Q: The target is the regulatory protein RecX from Pseudomonadaceae: MADIDPDQQRRECEARYWLKRGFTSKEKVAELEKLLTSTRGANGVAYLVEEMRRQWGRRAEWLGGRNG

The starting antibody Fv, numbered sequentially along each chain, is: VH: QVQLVQSGAEVKKPGSSVKVSCKASGYTFTSYVLHWVRQAPGQGLEWMGIILPLSGNAYYNQRFKGRVTITADESTSTAYMELSSLRSEDTAVYYCARSRAYGMSFDYWGQGTLVTVSS VL: DIVMTQTPLSLSVTPGQPASISCRSSQSVIYNGSFDALHWYLQKPGQSPQLLIYKASNRFSGVPDRFSGSGSGTDFTLKISRVEAEDVGVYYCMQSSKDPNTFGQGTKLEIK

Backbone model:
Amino acid sequence: MADIDPDQQRRECEARYWLKRGFTSKEKVAELEKLLTSTRGANGVAYLVEEMRRQWGRRAEWLGGRNG
Amino acid sequence: QVQLVQSGAEVKKPGSSVKVSCKASGYTFTSYVLHWVRQAPGQGLEWMGIILPLSGNAYYNQRFKGRVTITADESTSTAYMELSSLRSEDTAVYYCARSRAYGMSFDYWGQGTLVTVSS
Amino acid sequence: DIVMTQTPLSLSVTPGQPASISCRSSQSVIYNGSFDALHWYLQKPGQSPQLLIYKASNRFSGVPDRFSGSGSGTDFTLKISRVEAEDVGVYYCMQSSKDPNTFGQGTKLEIK
């Protein structure tokens, strides 16, 4: 098993969680921001959304079949 | 080669508004967020707010709520900060800064824009 | 707001000697139980701030290894093992764990 930064792994897992729940459009992401800002603050929401964008670009690695 | 280039210095009268631009290059604009930070002469740094370019949402330090508007134009990769109802204590260098993906630190900063408010 | 308190506010160091700057926060800066959202910046004379250390102890790319950060929770330290002339400027700590982001007052480092 490769060495993995635990903070980065946690961030990636959470981002994938929200993407799997359908938060994949500007409108949905803005809605998610409203839902989470009171508990996480603007920084925490920004941190999550930045990772969601990165994970969306890498979705072939974790979403659905690898050969399909 | 990440670069944030800000608009030039401005001299303003009390009660007016200023709009400072921050043009980003060398990265995908919507993949990172931008912050605005100011520094009064001889003083420290004060965070003003953040914009999330993907959604267009901005969030502000409550100290500035009602006077600061932060926006972004994805087509030009440019963020803007507008400060209204200017006072002499708003004289400062205004910086934009990019937040990096790891740890919420500001990894690249613009060169700064001096805004002078004088009667 | 989380108050960030730096000590000392001014530091005068002979070249080649070590320097140490303390940053203390009024409450924990651990973000979401994951990491210390505590960062160090250097603002050289006439320049924009530049990132030195992120998440308490990680050197940013291109930062010399004579800079190191340590600490956790509320008590953090930036160390320079051997101060050089190019290290002159004002050092700021910043927390980003809770809104609003807040900076320490700054520590001015000068060469003796």

A: Every structure and binding effect discussed here is computed, not measured.

Q: Does VH p.Tyr102Met leave binding unchanged?

A: Yes, predicted binding is about the same, so the starting design remains the current lead. In CDR-H3, Tyr102 rests against target Arg11, whereas methionine lies against target Tyr47 and Glu50. One packing contact seems to be traded for another of similar worth.

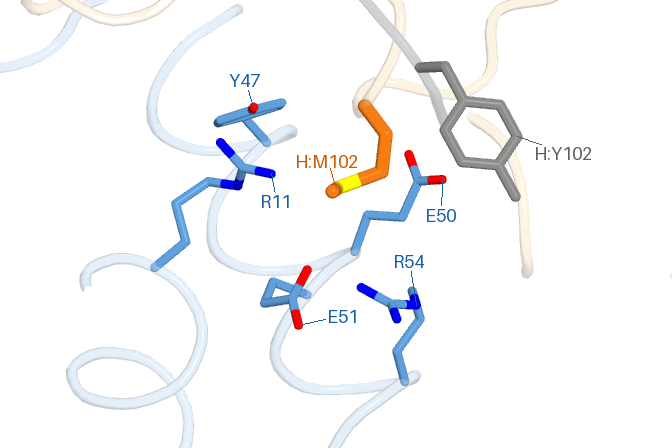
VH p.Tyr102Met near target Arg11, Tyr47 and Glu50, with the old binder laid onto the new pose, the old side chain gray, the new one orange and target residues blue. Only one of the repeated predictions is pictured each time, with dashes for its possible hydrogen bonds; only those that persist from model to model count as bonds in the text.

Q: Does VH p.Asn57Arg impair binding to the target?

A: Yes, binding is predicted to suffer. Asn57 in CDR-H2 hydrogen-bonds to target Glu33. Arginine could in principle pair with that glutamate, but this candidate has no reliably modelled pose. The site may suit a short polar side chain better than a long charged one.

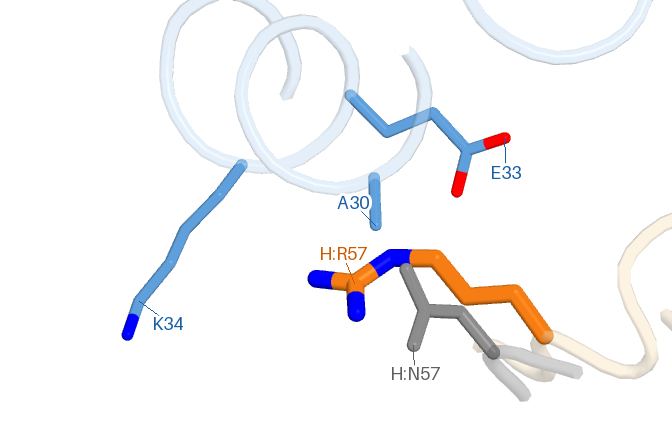
VH p.Asn57Arg beside target Ala30, Glu33 and Lys34.

Q: How does VL p.Asp99Asn rate as a modification?

A: Most likely harmful, by the prediction. Asp99 in CDR-L3 sits against target Gly41 and Ala42, where a loop enters a helix, and hydrogen-bonds to the Ala42 backbone. Asparagine keeps the size and removes the charge, but its placement is uncertain, so the contacts do not explain the loss.

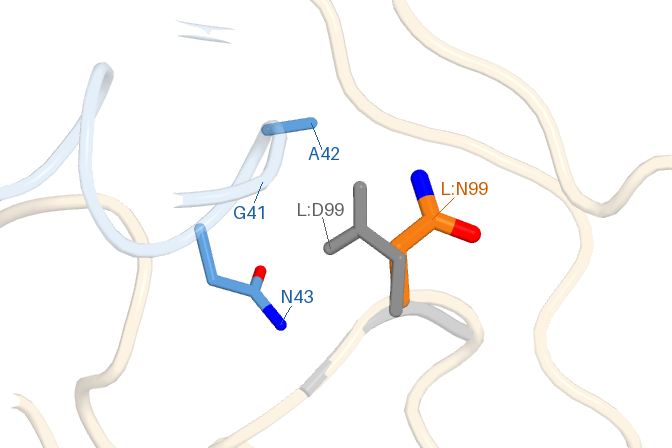
VL p.Asp99Asn laid onto the earlier design's pose, with target Gly41, Ala42 and Asn43.

Q: Does the VL p.Asp99Tyr candidate lose affinity?

A: Yes, predicted affinity falls sharply. No dependable pose emerges to show what replaces the aspartate's contacts with target Gly41 and Ala42. A large aromatic ring may be hard to fit so close to the target's backbone.

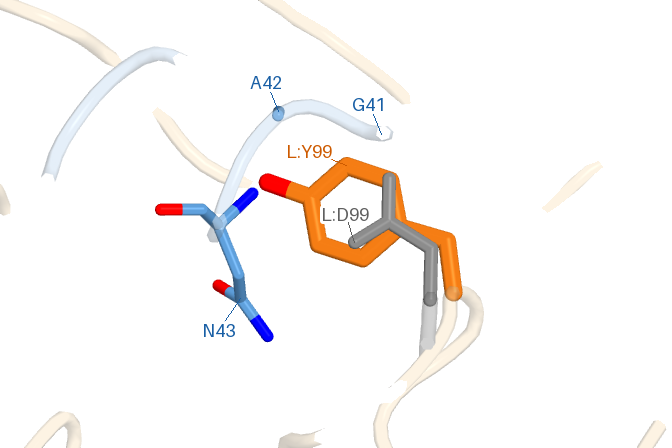
VL p.Asp99Tyr next to target Gly41, Ala42 and Asn43.

Q: Is VL p.Tyr31Ala a gain or a loss for binding?

A: Seemingly a loss, as computed. The CDR-L1 tyrosine lies against target Gly44 and Tyr47, and glycine leaves a flat patch of helix that a ring can cover. Alanine is probably too small to do so, although the candidate's bound arrangement is unclear.

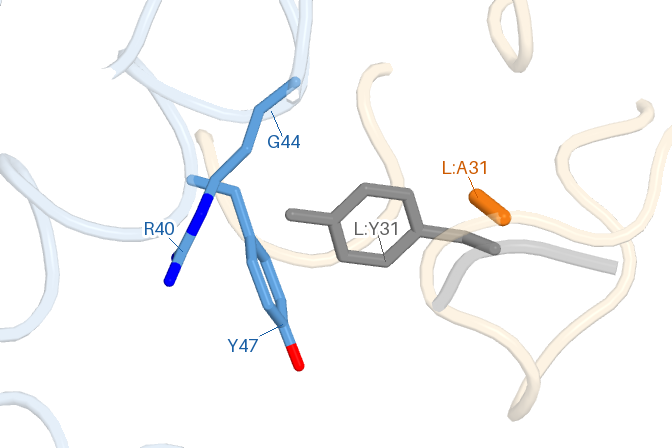
VL p.Tyr31Ala with target Arg40, Gly44 and Tyr47.

Q: Is the VH p.Ala101Tyr candidate a weaker or stronger partner?

A: Weaker, the prediction suggests. Ala101 in CDR-H3 only grazes target Tyr47 and Glu50. Tyrosine offers more surface, but the complex cannot be modelled with confidence, and the ring may need more room than the loop has.

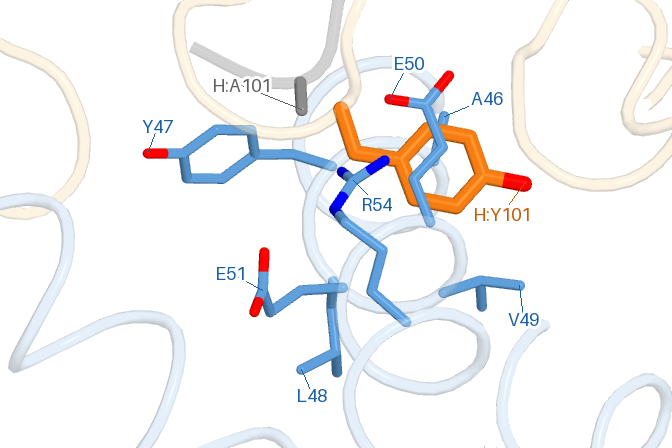
VH p.Ala101Tyr laid onto the earlier design's pose, near target Tyr47, Glu50 and Arg54.

Q: Does VL p.Phe35Ile leave binding unchanged?

A: No, predicted binding goes down. Phe35 in CDR-L1 presses against target Tyr47. Isoleucine is also hydrophobic, but its shorter, branched shape may not replace a contact between aromatic residues. Without a trustworthy pose, that remains an inference.

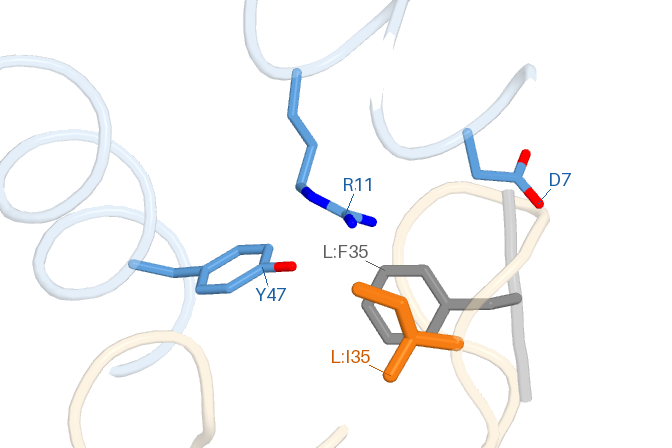
VL p.Phe35Ile among target Asp7, Arg11 and Tyr47.

Q: Does VH p.Val33Ser impair binding?

A: No, it greatly improves predicted binding, and this candidate becomes the current lead. Valine in CDR-H1 hardly reaches target Ala46, while serine hydrogen-bonds to target Glu50 through both backbone and side chain. VH Ser99 also bonds to Glu50 and VH Leu54 meets target Lys26, though VH Tyr102 leaves target Arg11. A small hydroxyl-bearing residue probably lets the carboxylate settle among hydrogen-bond donors, which valine's side chain cannot supply.

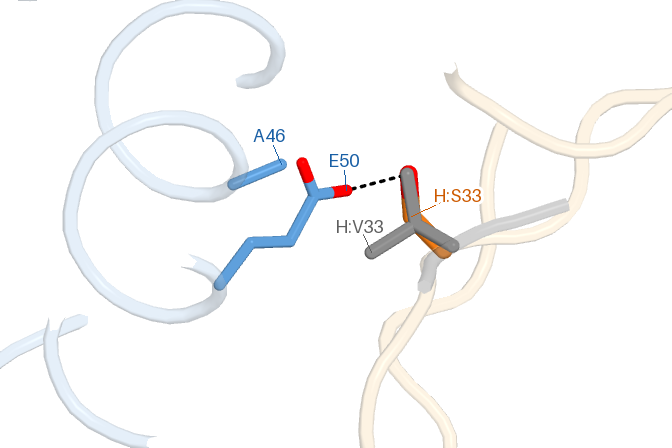
VH p.Val33Ser with target Ala46 and Glu50.

Q: How does VL p.Ser96Ile rate on top of that?

A: Probably harmful to modelled binding. Ser96 in CDR-L3 uses its backbone to hydrogen-bond to target Asn43, whereas isoleucine merely leans on that residue. The VH Ala101 backbone gains a bond to target Tyr47, but VH Tyr102 loses contact with target Gln8, and VL Lys55 loses its salt bridge to target Asp7. The branched bulk may shift the loop out of position.

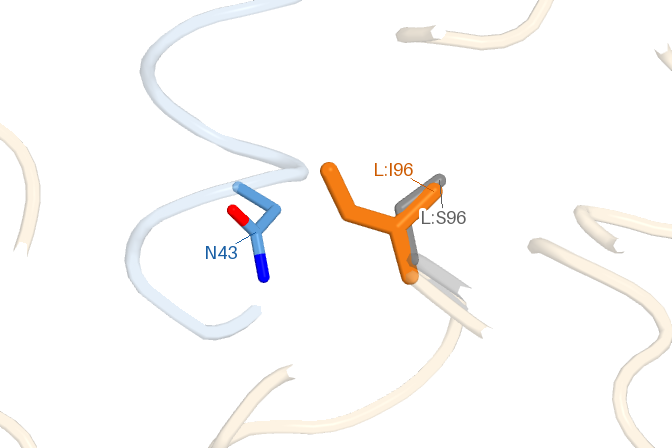
VL p.Ser96Ile beside target Asn43.

Q: Does the VH p.Arg100Ser candidate lose affinity?

A: No, it gains predicted affinity and becomes the current lead, keeping VH Ser33. Either residue at this CDR-H3 position only brushes target Glu50. Elsewhere, the VH Ser31 backbone gains a hydrogen bond to target Arg54, and VH Tyr102 parts from target Gln8. The benefit looks indirect: removing a long, positive side chain may ease the approach of the target's own arginines.

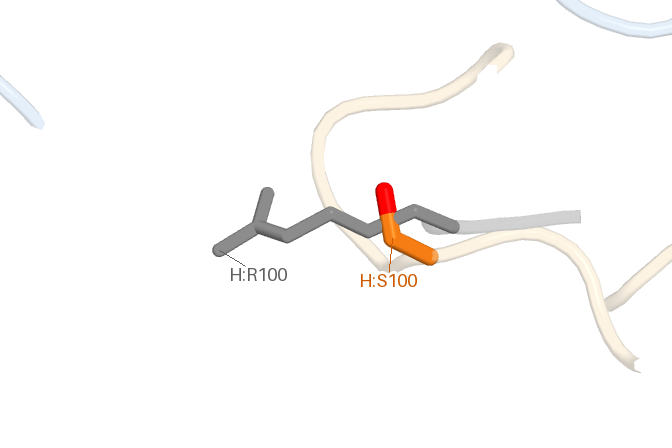
VH p.Arg100Ser, with no target residue near enough to be drawn.

Q: Is VH p.Ser31Trp a gain or a loss?

A: A predicted loss. Ser31 in CDR-H1 touches target Arg53 and bonds through its backbone to target Arg54. Tryptophan keeps these contacts and adds packing against Arg54. The VH Gly103 backbone gains a hydrogen bond to target Tyr47, while VH Tyr59 loses its bond to target Thr37. These exchanges do not clearly explain the decline.

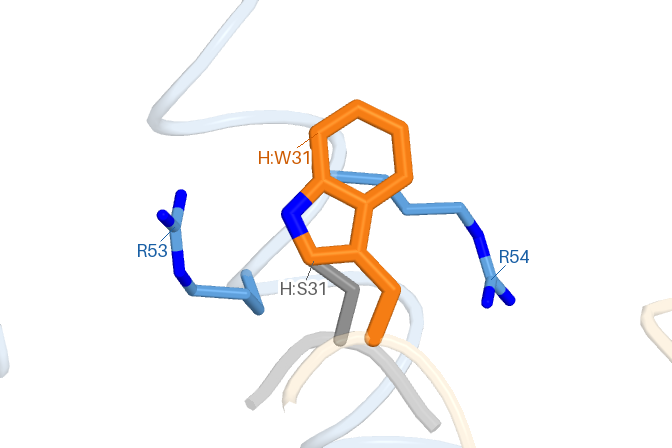
VH p.Ser31Trp with target Arg53 and Arg54.

Q: Is the VH p.Leu54Tyr candidate a weaker or stronger partner?

A: Stronger, it appears from the prediction, so the mutation joins the current lead. Leucine in CDR-H2 contacts target Lys26 and Val29. Tyrosine retains both, reaches target Ser25 and Arg53, and hydrogen-bonds to the backbone of target Thr24 and Lys26. A ring with a polar tip seems to suit this junction of loop and helix, enough to offset the hydrogen bond from VH Thr30 and the packing from VH Ser31 that Arg53 loses.

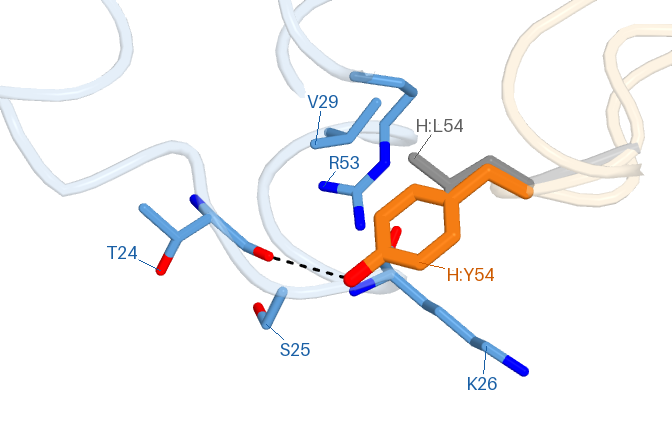
VH p.Leu54Tyr among target Thr24, Ser25, Lys26, Val29 and Arg53.

Q: Does VH p.Ile50Tyr leave binding unchanged?

A: Yes, computed binding hardly moves, and the current lead keeps isoleucine. Ile50 in CDR-H2 skims target Ala42, Asn43 and Ala46. Tyrosine fits against Ala42 and Ala46 and hydrogen-bonds to the Ala42 backbone, while VL Asp99 gains bonds to Asn43. However, VH Tyr59 lets go of target Thr37 and VL Lys55 of target Asp7, so gains and losses plausibly cancel.

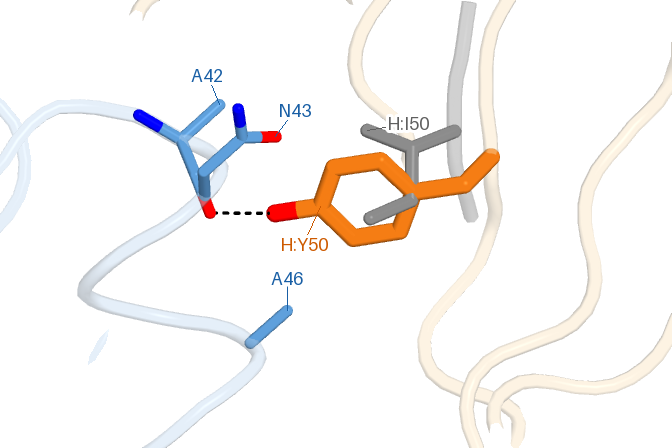
VH p.Ile50Tyr near target Ala42, Asn43 and Ala46.

Q: Does VH p.Ala101Val impair binding?

A: No, binding is expected to stay about level, and the current lead stands. The Ala101 backbone now hydrogen-bonds to target Arg11. Valine preserves that bond and adds contact with target Arg54, to no evident benefit. Modest bulk seems tolerable where tyrosine is not, although tyrosine is judged in the starting design.

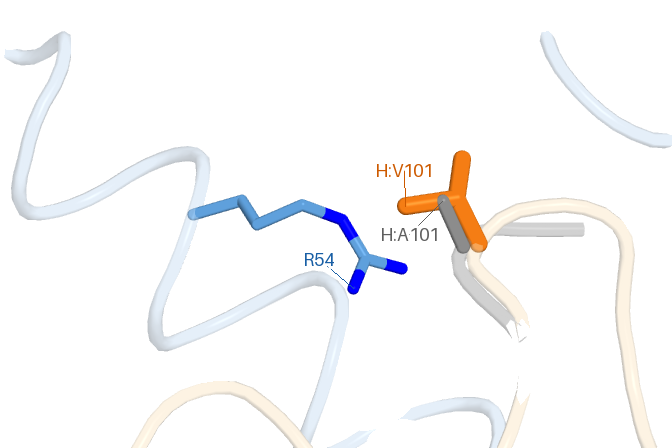
VH p.Ala101Val beside target Arg54.

Q: How does VL p.Asp99Ala rate as a modification?

A: Most likely neutral for predicted binding, so aspartate stays. Alanine gives up the packing on target Gly41 and Ala42 and the bond to the Ala42 backbone, and scarcely reaches Ala42 and Asn43. VH Ser33 gains packing against target Glu50, while VL Lys55 loses its salt bridge to target Asp7. The aspartate's charge and bond thus look dispensable here. Asparagine and tyrosine may fare worse because of what they introduce, or because they sit in the starting design.

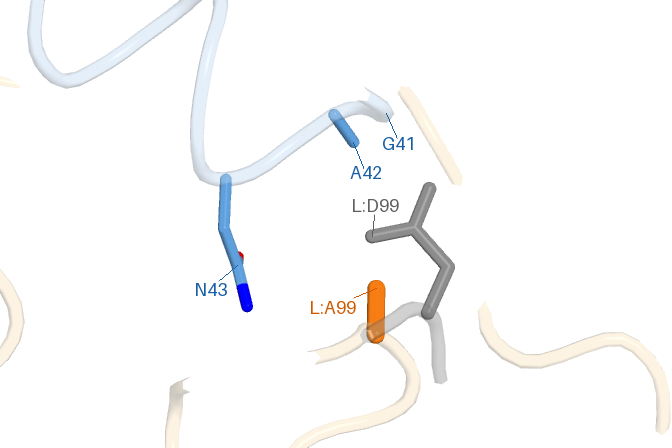
VL p.Asp99Ala with target Gly41, Ala42 and Asn43.

Q: Does the VH p.Ser99Phe candidate lose affinity?

A: Yes, predicted affinity drops. Ser99 in CDR-H3 hydrogen-bonds to target Glu50, whereas phenylalanine rests on target Ala46. VH Tyr32 picks up contact with Glu50, and VH Ala101 meets target Tyr47 and bonds to Glu50 through its backbone, but VH Ser31 loses its bond to target Arg54. The new contacts apparently cannot make up for replacing a hydroxyl with a nonpolar ring beside a carboxylate.

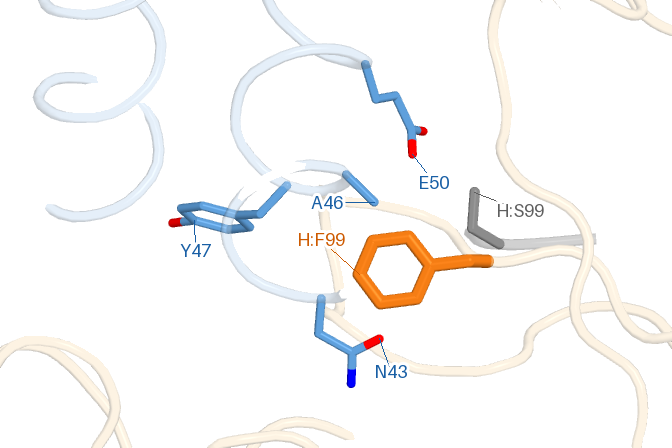
VH p.Ser99Phe near target Asn43, Ala46, Tyr47 and Glu50.

Q: Which candidate ranks best overall?

A: The one carrying VH p.Val33Ser/p.Leu54Tyr/p.Arg100Ser. It is predicted to bind far better than the start, and its interface is modelled with confidence.

Its sequence is: VH: QVQLVQSGAEVKKPGSSVKVSCKASGYTFTSYSLHWVRQAPGQGLEWMGIILPYSGNAYYNQRFKGRVTITADESTSTAYMELSSLRSEDTAVYYCARSSAYGMSFDYWGQGTLVTVSS VL: DIVMTQTPLSLSVTPGQPASISCRSSQSVIYNGSFDALHWYLQKPGQSPQLLIYKASNRFSGVPDRFSGSGSGTDFTLKISRVEAEDVGVYYCMQSSKDPNTFGQGTKLEIK

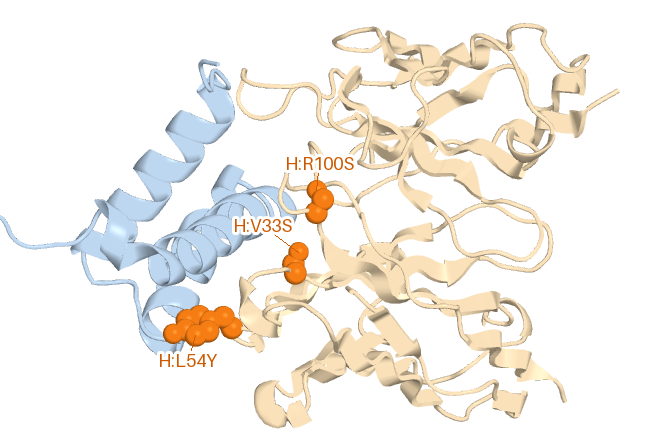
The whole final complex, with the target pale blue, the binder pale orange and the side chains of VH p.Val33Ser/p.Leu54Tyr/p.Arg100Ser as orange spheres.

Q: What does this target want from a binder?

A: The predictions favor small hydrogen-bond donors around target Glu50, supplied by VH Ser33 and Ser99, and serine over arginine at VH position 100. They also favor aromatic rings at particular sites: VH Tyr54 by target Thr24 to Val29, VL Tyr31 over target Gly44, and VL Phe35 against target Tyr47.

Short polar residues hold much of the rest, with VH Ser55 and Asn57 at target Glu33, and VL Asn101 and the VL Ser96 backbone at target Asn43. VH Leu52, Tyr59 and Met104 add packing, while VH Glu74 and VL Lys55 form salt bridges to target Lys26 and Asp7, respectively, though no candidate varies these packing and bridging residues.

The predictions disfavor arginine at VH position 57, large rings at VH positions 31, 99 and 101, isoleucine at VL position 96, asparagine or tyrosine at VL position 99, and removal of the CDR-L1 rings. VH positions 50 and 102 allow some latitude. Added bulk is favored only at VH position 54, where it keeps the residue's existing packing and also bonds to the target's backbone.